Interviewer: The design is a nanobody against a DUF4189 domain-containing protein from Xanthomonas campestris.

Target sequence: MGNIQCIPDEPVAGSSESEPTKPLPDGEWIKTWGAIARASDNSVGATSGKPTKKDAEEEALRQCSTGGGINCKVELAYQNQCVSLANSIGGSGSGGIATGGSVREAEERALSKCSGGNKSGCEIVYSKCSLPEFNKF

Starting nanobody: QVQLVESGGALVQPGGSLRLSCAASGFTFEPFAMRWYRQAPGKEREWVAGMAVSSGRTSYEDSVKGRFTISRDDARNTVYLQMNSLKPEDTAVYYCNVFSAGNYWGQGTQVTVSS

Co-folded model of the target and the binder:
Amino acid sequence: MGNIQCIPDEPVAGSSESEPTKPLPDGEWIKTWGAIARASDNSVGATSGKPTKKDAEEEALRQCSTGGGINCKVELAYQNQCVSLANSIGGSGSGGIATGGSVREAEERALSKCSGGNKSGCEIVYSKCSLPEFNKF
Amino acid sequence: QVQLVESGGALVQPGGSLRLSCAASGFTFEPFAMRWYRQAPGKEREWVAGMAVSSGRTSYEDSVKGRFTISRDDARNTVYLQMNSLKPEDTAVYYCNVFSAGNYWGQGTQVTVSS
Repeated sequence: MGNIQCIPDEPVAGSSESEPTKPLPDGEWIKTWGAIARASDNSVGATSGKPTKKDAEEEALRQCSTGGGINCKVELAYQNQCVSLANSIGGSGSGGIATGGSVREAEERALSKCSGGNKSGCEIVYSKCSLPEFNKF
Repeated sequence: QVQLVESGGALVQPGGSLRLSCAASGFTFEPFAMRWYRQAPGKEREWVAGMAVSSGRTSYEDSVKGRFTISRDDARNTVYLQMNSLKPEDTAVYYCNVFSAGNYWGQGTQVTVSS
């Protein structure tokens, strides 16, 4: 009354099916941070995809000051969303910074916030997302 | 050091076309935006077109929409302005601008649209 039970290893042949396998950890989701820093002269530093809020803030400040920015301060740190920065065309108004669940949402909101009141009077200069990343073991 | 070099400006008849180039080098960080401005005689410099580097989003001044196209060659860090259906009011010095933590400007290239 002995049965030999073999589970064949099947190559994929004309159909795209995988055999059930034992669940194994093959990675983890890691949340990432972005930040924007701005100087009094409107120089900007920006980063995304950083492992901690502090890493993102420090890198944004470093970019802002390395580019010659004076009195760089973190304007925004963000996680699990997208950011966009709009500048006023012609230079007379302040820009807009906004977040959203997508680049499109963030850009629309940033343009709405941009001074000068008219979306055609503003330009998008930066858009990025800091979303969770799958990190394989 | 940062350098921006424009080229492609010329004298052209109305309805003609030109392609401007701006070669960018010497940046510590990838630029945020690349832009074209122009300055006609006796006027303030005005924004013409821009591109956000991170997303590729483009935008244009109303008077050039449908006639001008900004584009970028990532491999050569070069931005272009394709100008079609040129009009006498497009006559100006065209400047390349790069926004990368600050603003950087080229020397300009002259475009003259005249019969």

How does it sit?

Designer: The structures and outcomes here are all computed, not measured, and real binding may differ. In CDR1, F29 rests on target helix residues R62, Q63 and T66, while F32 and A33 lie against neighbouring strands. Binder R35 and framework W47 meet target E123. In CDR2, R57 forms a salt bridge with target E107. In CDR3, F99 covers target V44 and V125.

Interviewer: Round one is A52V/A101V. What do those alanines touch?

Designer: Binder A52 contacts target I124 and V125, and the A101 backbone hydrogen-bonds to target S43 and V44. The pair is predicted to weaken binding, so the start stays. No reliable pose emerges. Branched valines may crowd these close approaches, though neither can be singled out.

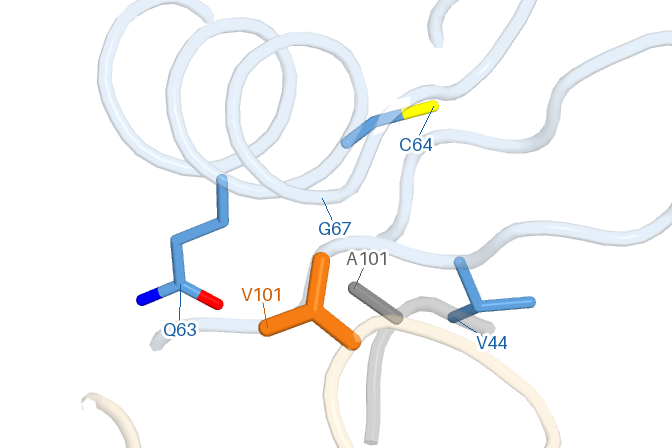
A101V near target V44, Q63, C64 and G67, with the old side chain gray, the new one orange and target residues blue. In every panel, a dashed line is a polar contact in that particular model; the text follows the consensus of the predictions, so the two can differ.

Interviewer: What about F29I/R35L?

Designer: F29 leans on the target helix, and R35 makes a salt bridge with target E123. This scores below the start and is dropped. Its placement is uncertain, but losing an aromatic ring, a complementary charge or both could explain the result.

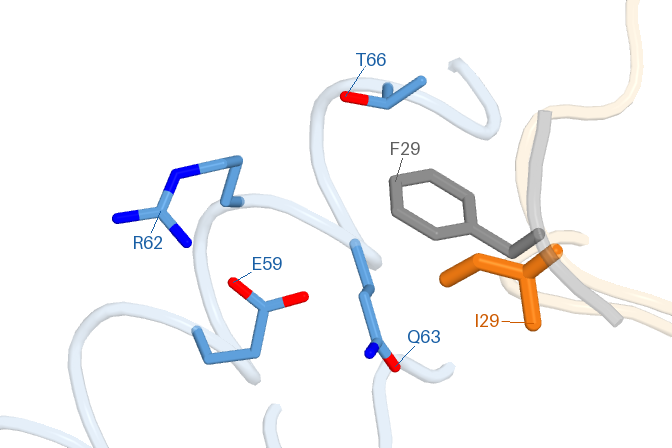
F29I beside target E59, R62, Q63 and T66.

Interviewer: And F32Y/S54P?

Designer: F32 touches target V44, G45, A46 and Y126, while S54 hydrogen-bonds to the backbone of target S127. The edits are expected to hurt and are discarded. The new contacts are unclear. Proline cannot donate serine's hydrogen bond, and tyrosine's hydroxyl may fit poorly.

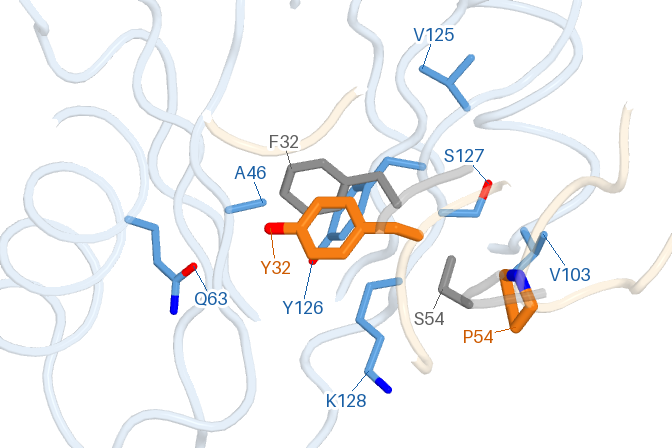
F32Y/S54P with target A46, Q63, Y126 and S127.

Interviewer: How does F32V/S55K fare?

Designer: It replaces the same ring, along with a serine that only grazes target E107 and S127. It is predicted to be deleterious, so the start remains. Without a dependable pose, I can only suggest that valine is too short to fill in for the ring. Lysine may also contribute.

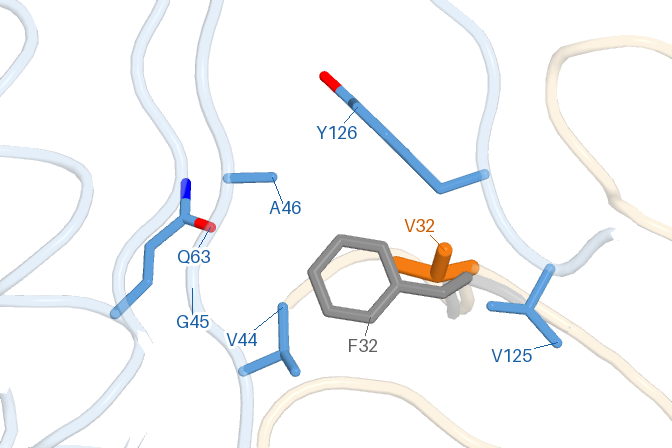
F32V laid onto the earlier design's pose, near target V44, G45, A46 and Y126.

Interviewer: What happens with A33L/S54D?

Designer: A33 sits against target V125, and S54 bonds to target S127. This scores below the start and is set aside. The binding mode is unresolved. Leucine may be too bulky, and aspartate normally cannot donate a hydrogen bond from its side chain.

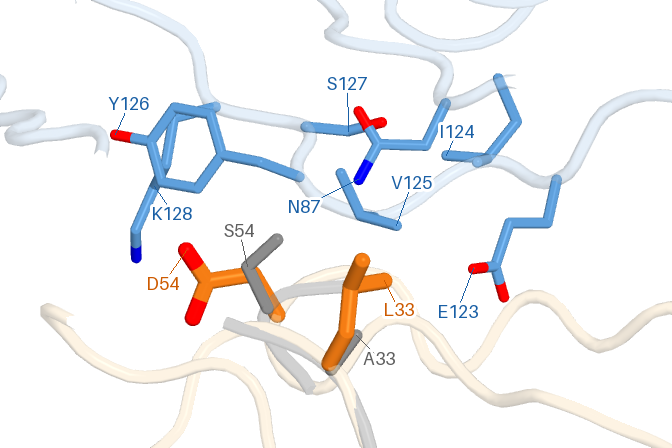
A33L/S54D laid onto the earlier design's pose, near target N87, V125 and S127.

Interviewer: And A101S alone?

Designer: A101 holds target S43 and V44 through its backbone. Serine is predicted to weaken binding here, so alanine stays. There is no trustworthy pose, and the old contacts don't explain the loss, since serine has the same backbone.

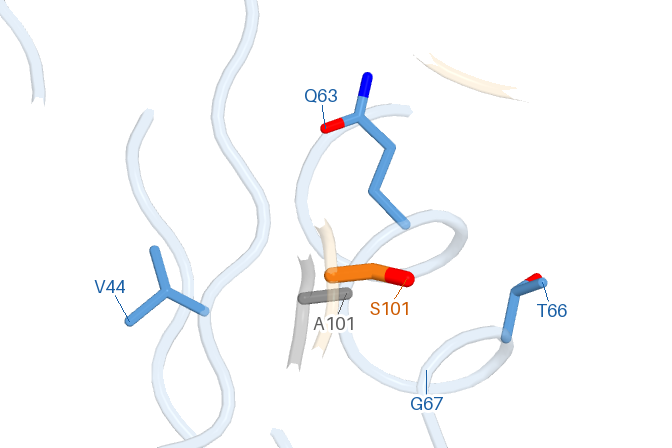
A101S beside target V44, Q63, T66 and G67.

Interviewer: What does F29L do?

Designer: It removes the ring lying on target R62, Q63 and T66. That is expected to hurt, and F29 is retained. Leucine's contacts can't be assigned, but hydrophobicity alone seems insufficient. A broad, flat ring may suit this helix better.

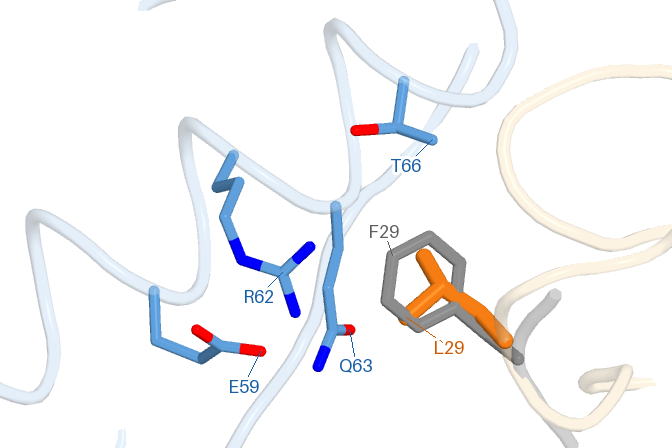
F29L beside target E59, R62, Q63 and T66.

Interviewer: How about Y104F in CDR3?

Designer: Y104 just brushes target G67. Phenylalanine scores below it and is not kept. The complex is poorly defined. Only a hydroxyl is lost, suggesting that this group matters, though the starting contacts don't show why.

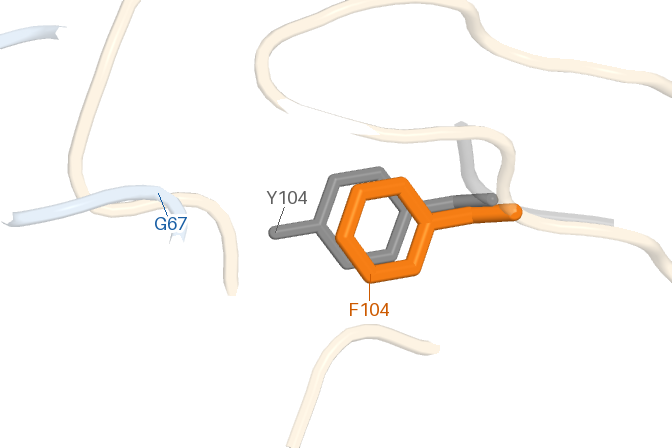
Y104F next to target G67.

Interviewer: And F32L?

Designer: F32 spans target V44, G45, A46 and Y126. Leucine is predicted to strengthen binding, making this the best design so far. L32 rests against target Y126, so added contacts don't explain the gain. Perhaps leucine fits more easily than an aromatic ring while reaching farther than valine, although tyrosine and valine both came with other edits.

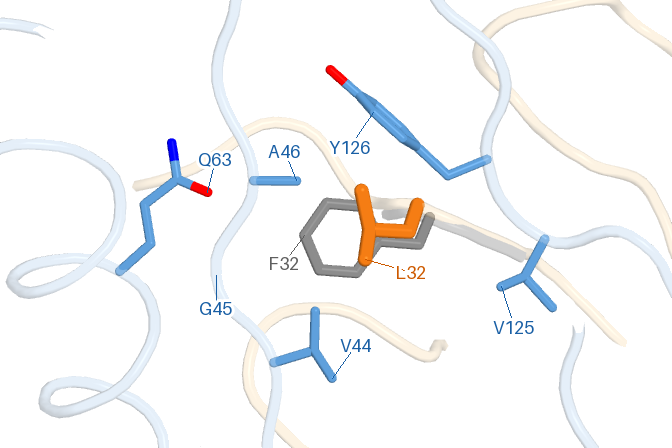
F32L among target V44, G45, A46 and Y126.

Interviewer: With L32 carried forward, what does F29S do?

Designer: F29 still covers target R62, Q63 and T66. Serine scores far below the best design so far and is rejected. No clear pose results. Like the leucine and isoleucine variants, this suggests that the helix favors a large aromatic partner.

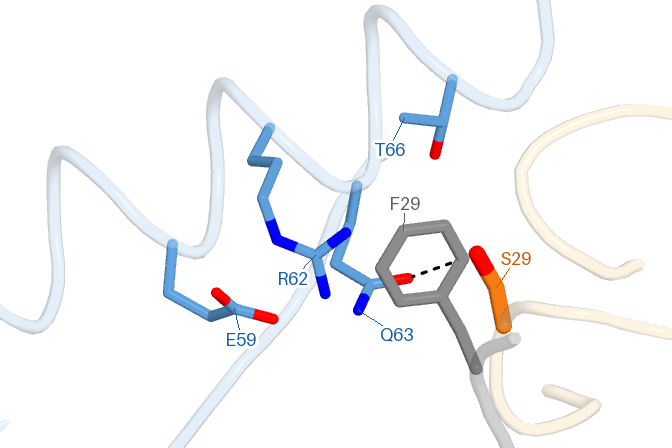
F29S facing target E59, R62, Q63 and T66.

Interviewer: What about T28N/S100G?

Designer: Both old residues make only glancing contact, T28 with target T66 and S100 with target V44. The pair is predicted to strengthen binding greatly, and both are kept. N28 settles against target T66, and G100 forms a backbone-to-backbone hydrogen bond with target V44. The backbones of binder E30 and G102 also gain bonds to target Q63 and S43, respectively. Glycine's flexibility may let CDR3 align with the target strand, but this round can't divide the credit.

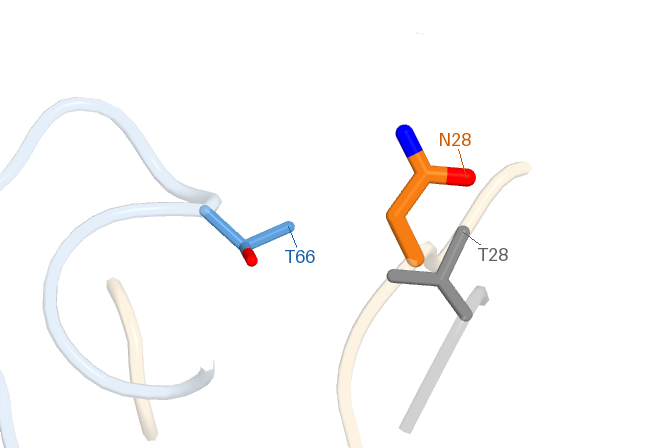
T28N next to target T66.

Interviewer: On that design, how does V53I/A101S fare?

Designer: V53 has no lasting target contact. A101 now touches target C64 and makes backbone hydrogen bonds with target V44 and G67. The pair is expected to help and gives the best design so far. I53 still lacks a steady partner, while S101 hydrogen-bonds to the backbone of target Q63, C64, G67 and G68 and nestles against C64 and G67. Binder S59 also reaches target E123.

A101S scores below alanine in the starting design, so perhaps the intervening edits position its hydroxyl at the helix end, where backbone groups have unmet hydrogen bonds. An indirect contribution from I53 remains possible.

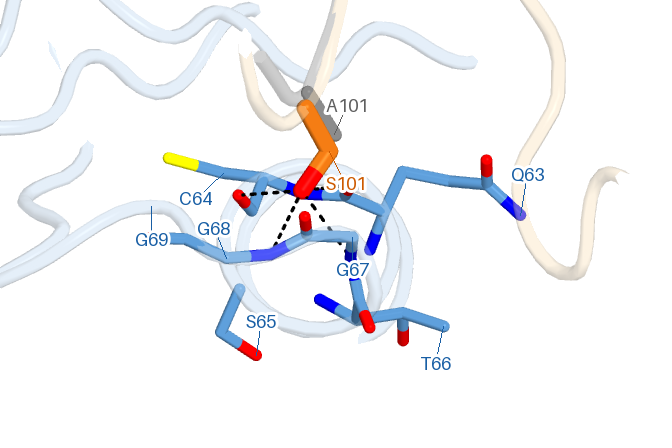
A101S with the target stretch from Q63 to G69.

Interviewer: Keeping those, what about A52S/S54V?

Designer: A52 contacts target I124 and V125. S54 touches target Y126 and bonds to the S127 backbone. The edits are predicted to be deleterious and are dropped. S52 keeps only target V125, and V54 meets target Y126 and K128 without the hydrogen bond. Losing that bond, or putting a hydroxyl beside nonpolar residues, may be the cost.

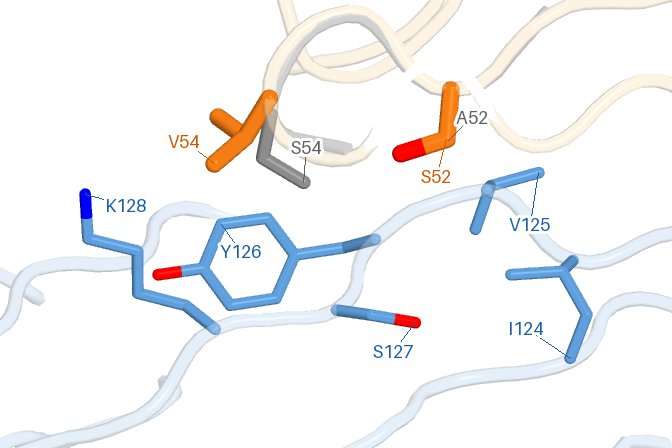
A52S/S54V along target I124 to K128.

Interviewer: And S54K/S101T?

Designer: Both serines bond to target backbone, S54 at S127 and S101 around the helix end. This scores far below the best design so far, so both stay. The variant can't be placed reliably. Long lysine and branched threonine may each disrupt a site suited to a small side chain.

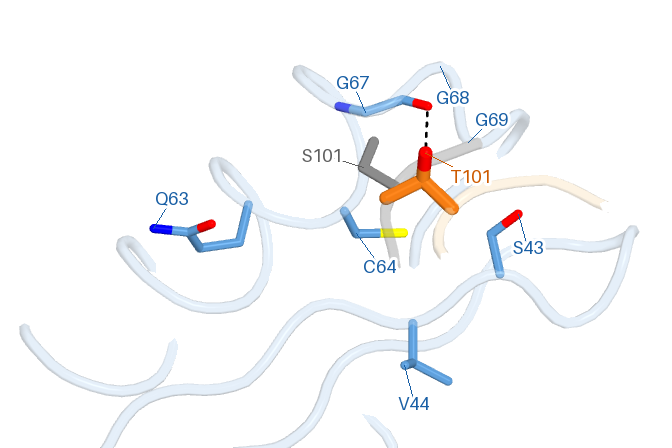
S101T near target S43, V44, Q63, C64, G67 and G68.

Interviewer: What does S101V do by itself?

Designer: S101 bonds to target Q63, C64, G67 and G68. Valine is predicted to weaken binding and is not adopted. It merely rests on target G67, with those hydrogen bonds gone, probably because it lacks a hydroxyl and adds bulk.

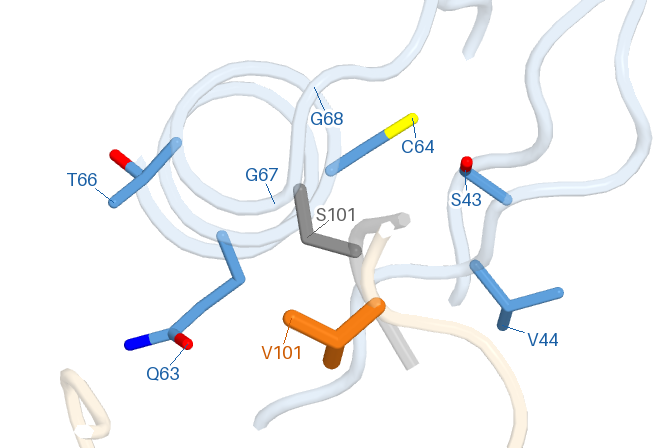
S101V near target V44, Q63, C64, G67 and G68.

Interviewer: Which design is best overall?

Designer: The one carrying T28N/F32L/V53I/S100G/A101S. It scores far above the start, and its interface is confidently predicted.

Final sequence: QVQLVESGGALVQPGGSLRLSCAASGFNFEPLAMRWYRQAPGKEREWVAGMAISSGRTSYEDSVKGRFTISRDDARNTVYLQMNSLKPEDTAVYYCNVFGSGNYWGQGTQVTVSS

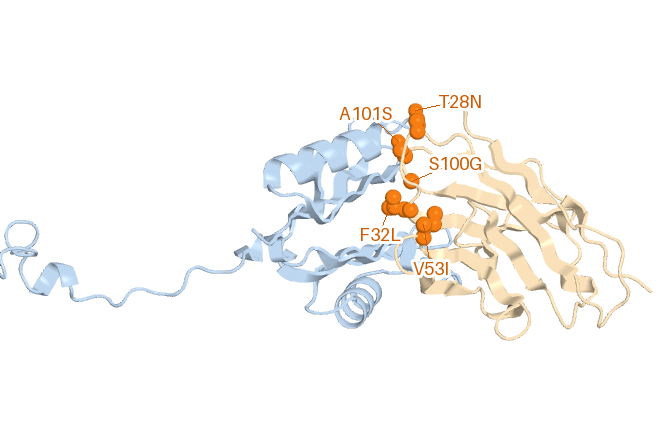
The final complex, with the target pale blue, the binder pale orange and side chains that differ from the start as orange spheres.

Interviewer: So what does this target want from a binder?

Designer: The predictions favor a CDR3 that hydrogen-bonds closely to the target, with flexible G100 against target V44, small polar S101 at the helix end, and Y104 bonding to target G67. Serine at 101 is favored only alongside the other retained edits. Along the helix, they favor aromatic F29, flanked by N28 and E30.

Over the strands, the modelled interface uses nonpolar binder residues L32, A33, A52 and F99 to cover target V44, I124, V125 and Y126. Binder S54 supplies a small hydrogen-bond donor, W47 meets target I89 and E123, and positive R35 and R57 pair with target E123 and E107.

The predictions argue against shrinking binder F29, removing the Y104 hydroxyl or putting a branched side chain at 101. Less certainly, because those edits come in pairs, they also discourage enlarging A33 or A52 and replacing R35 or S54.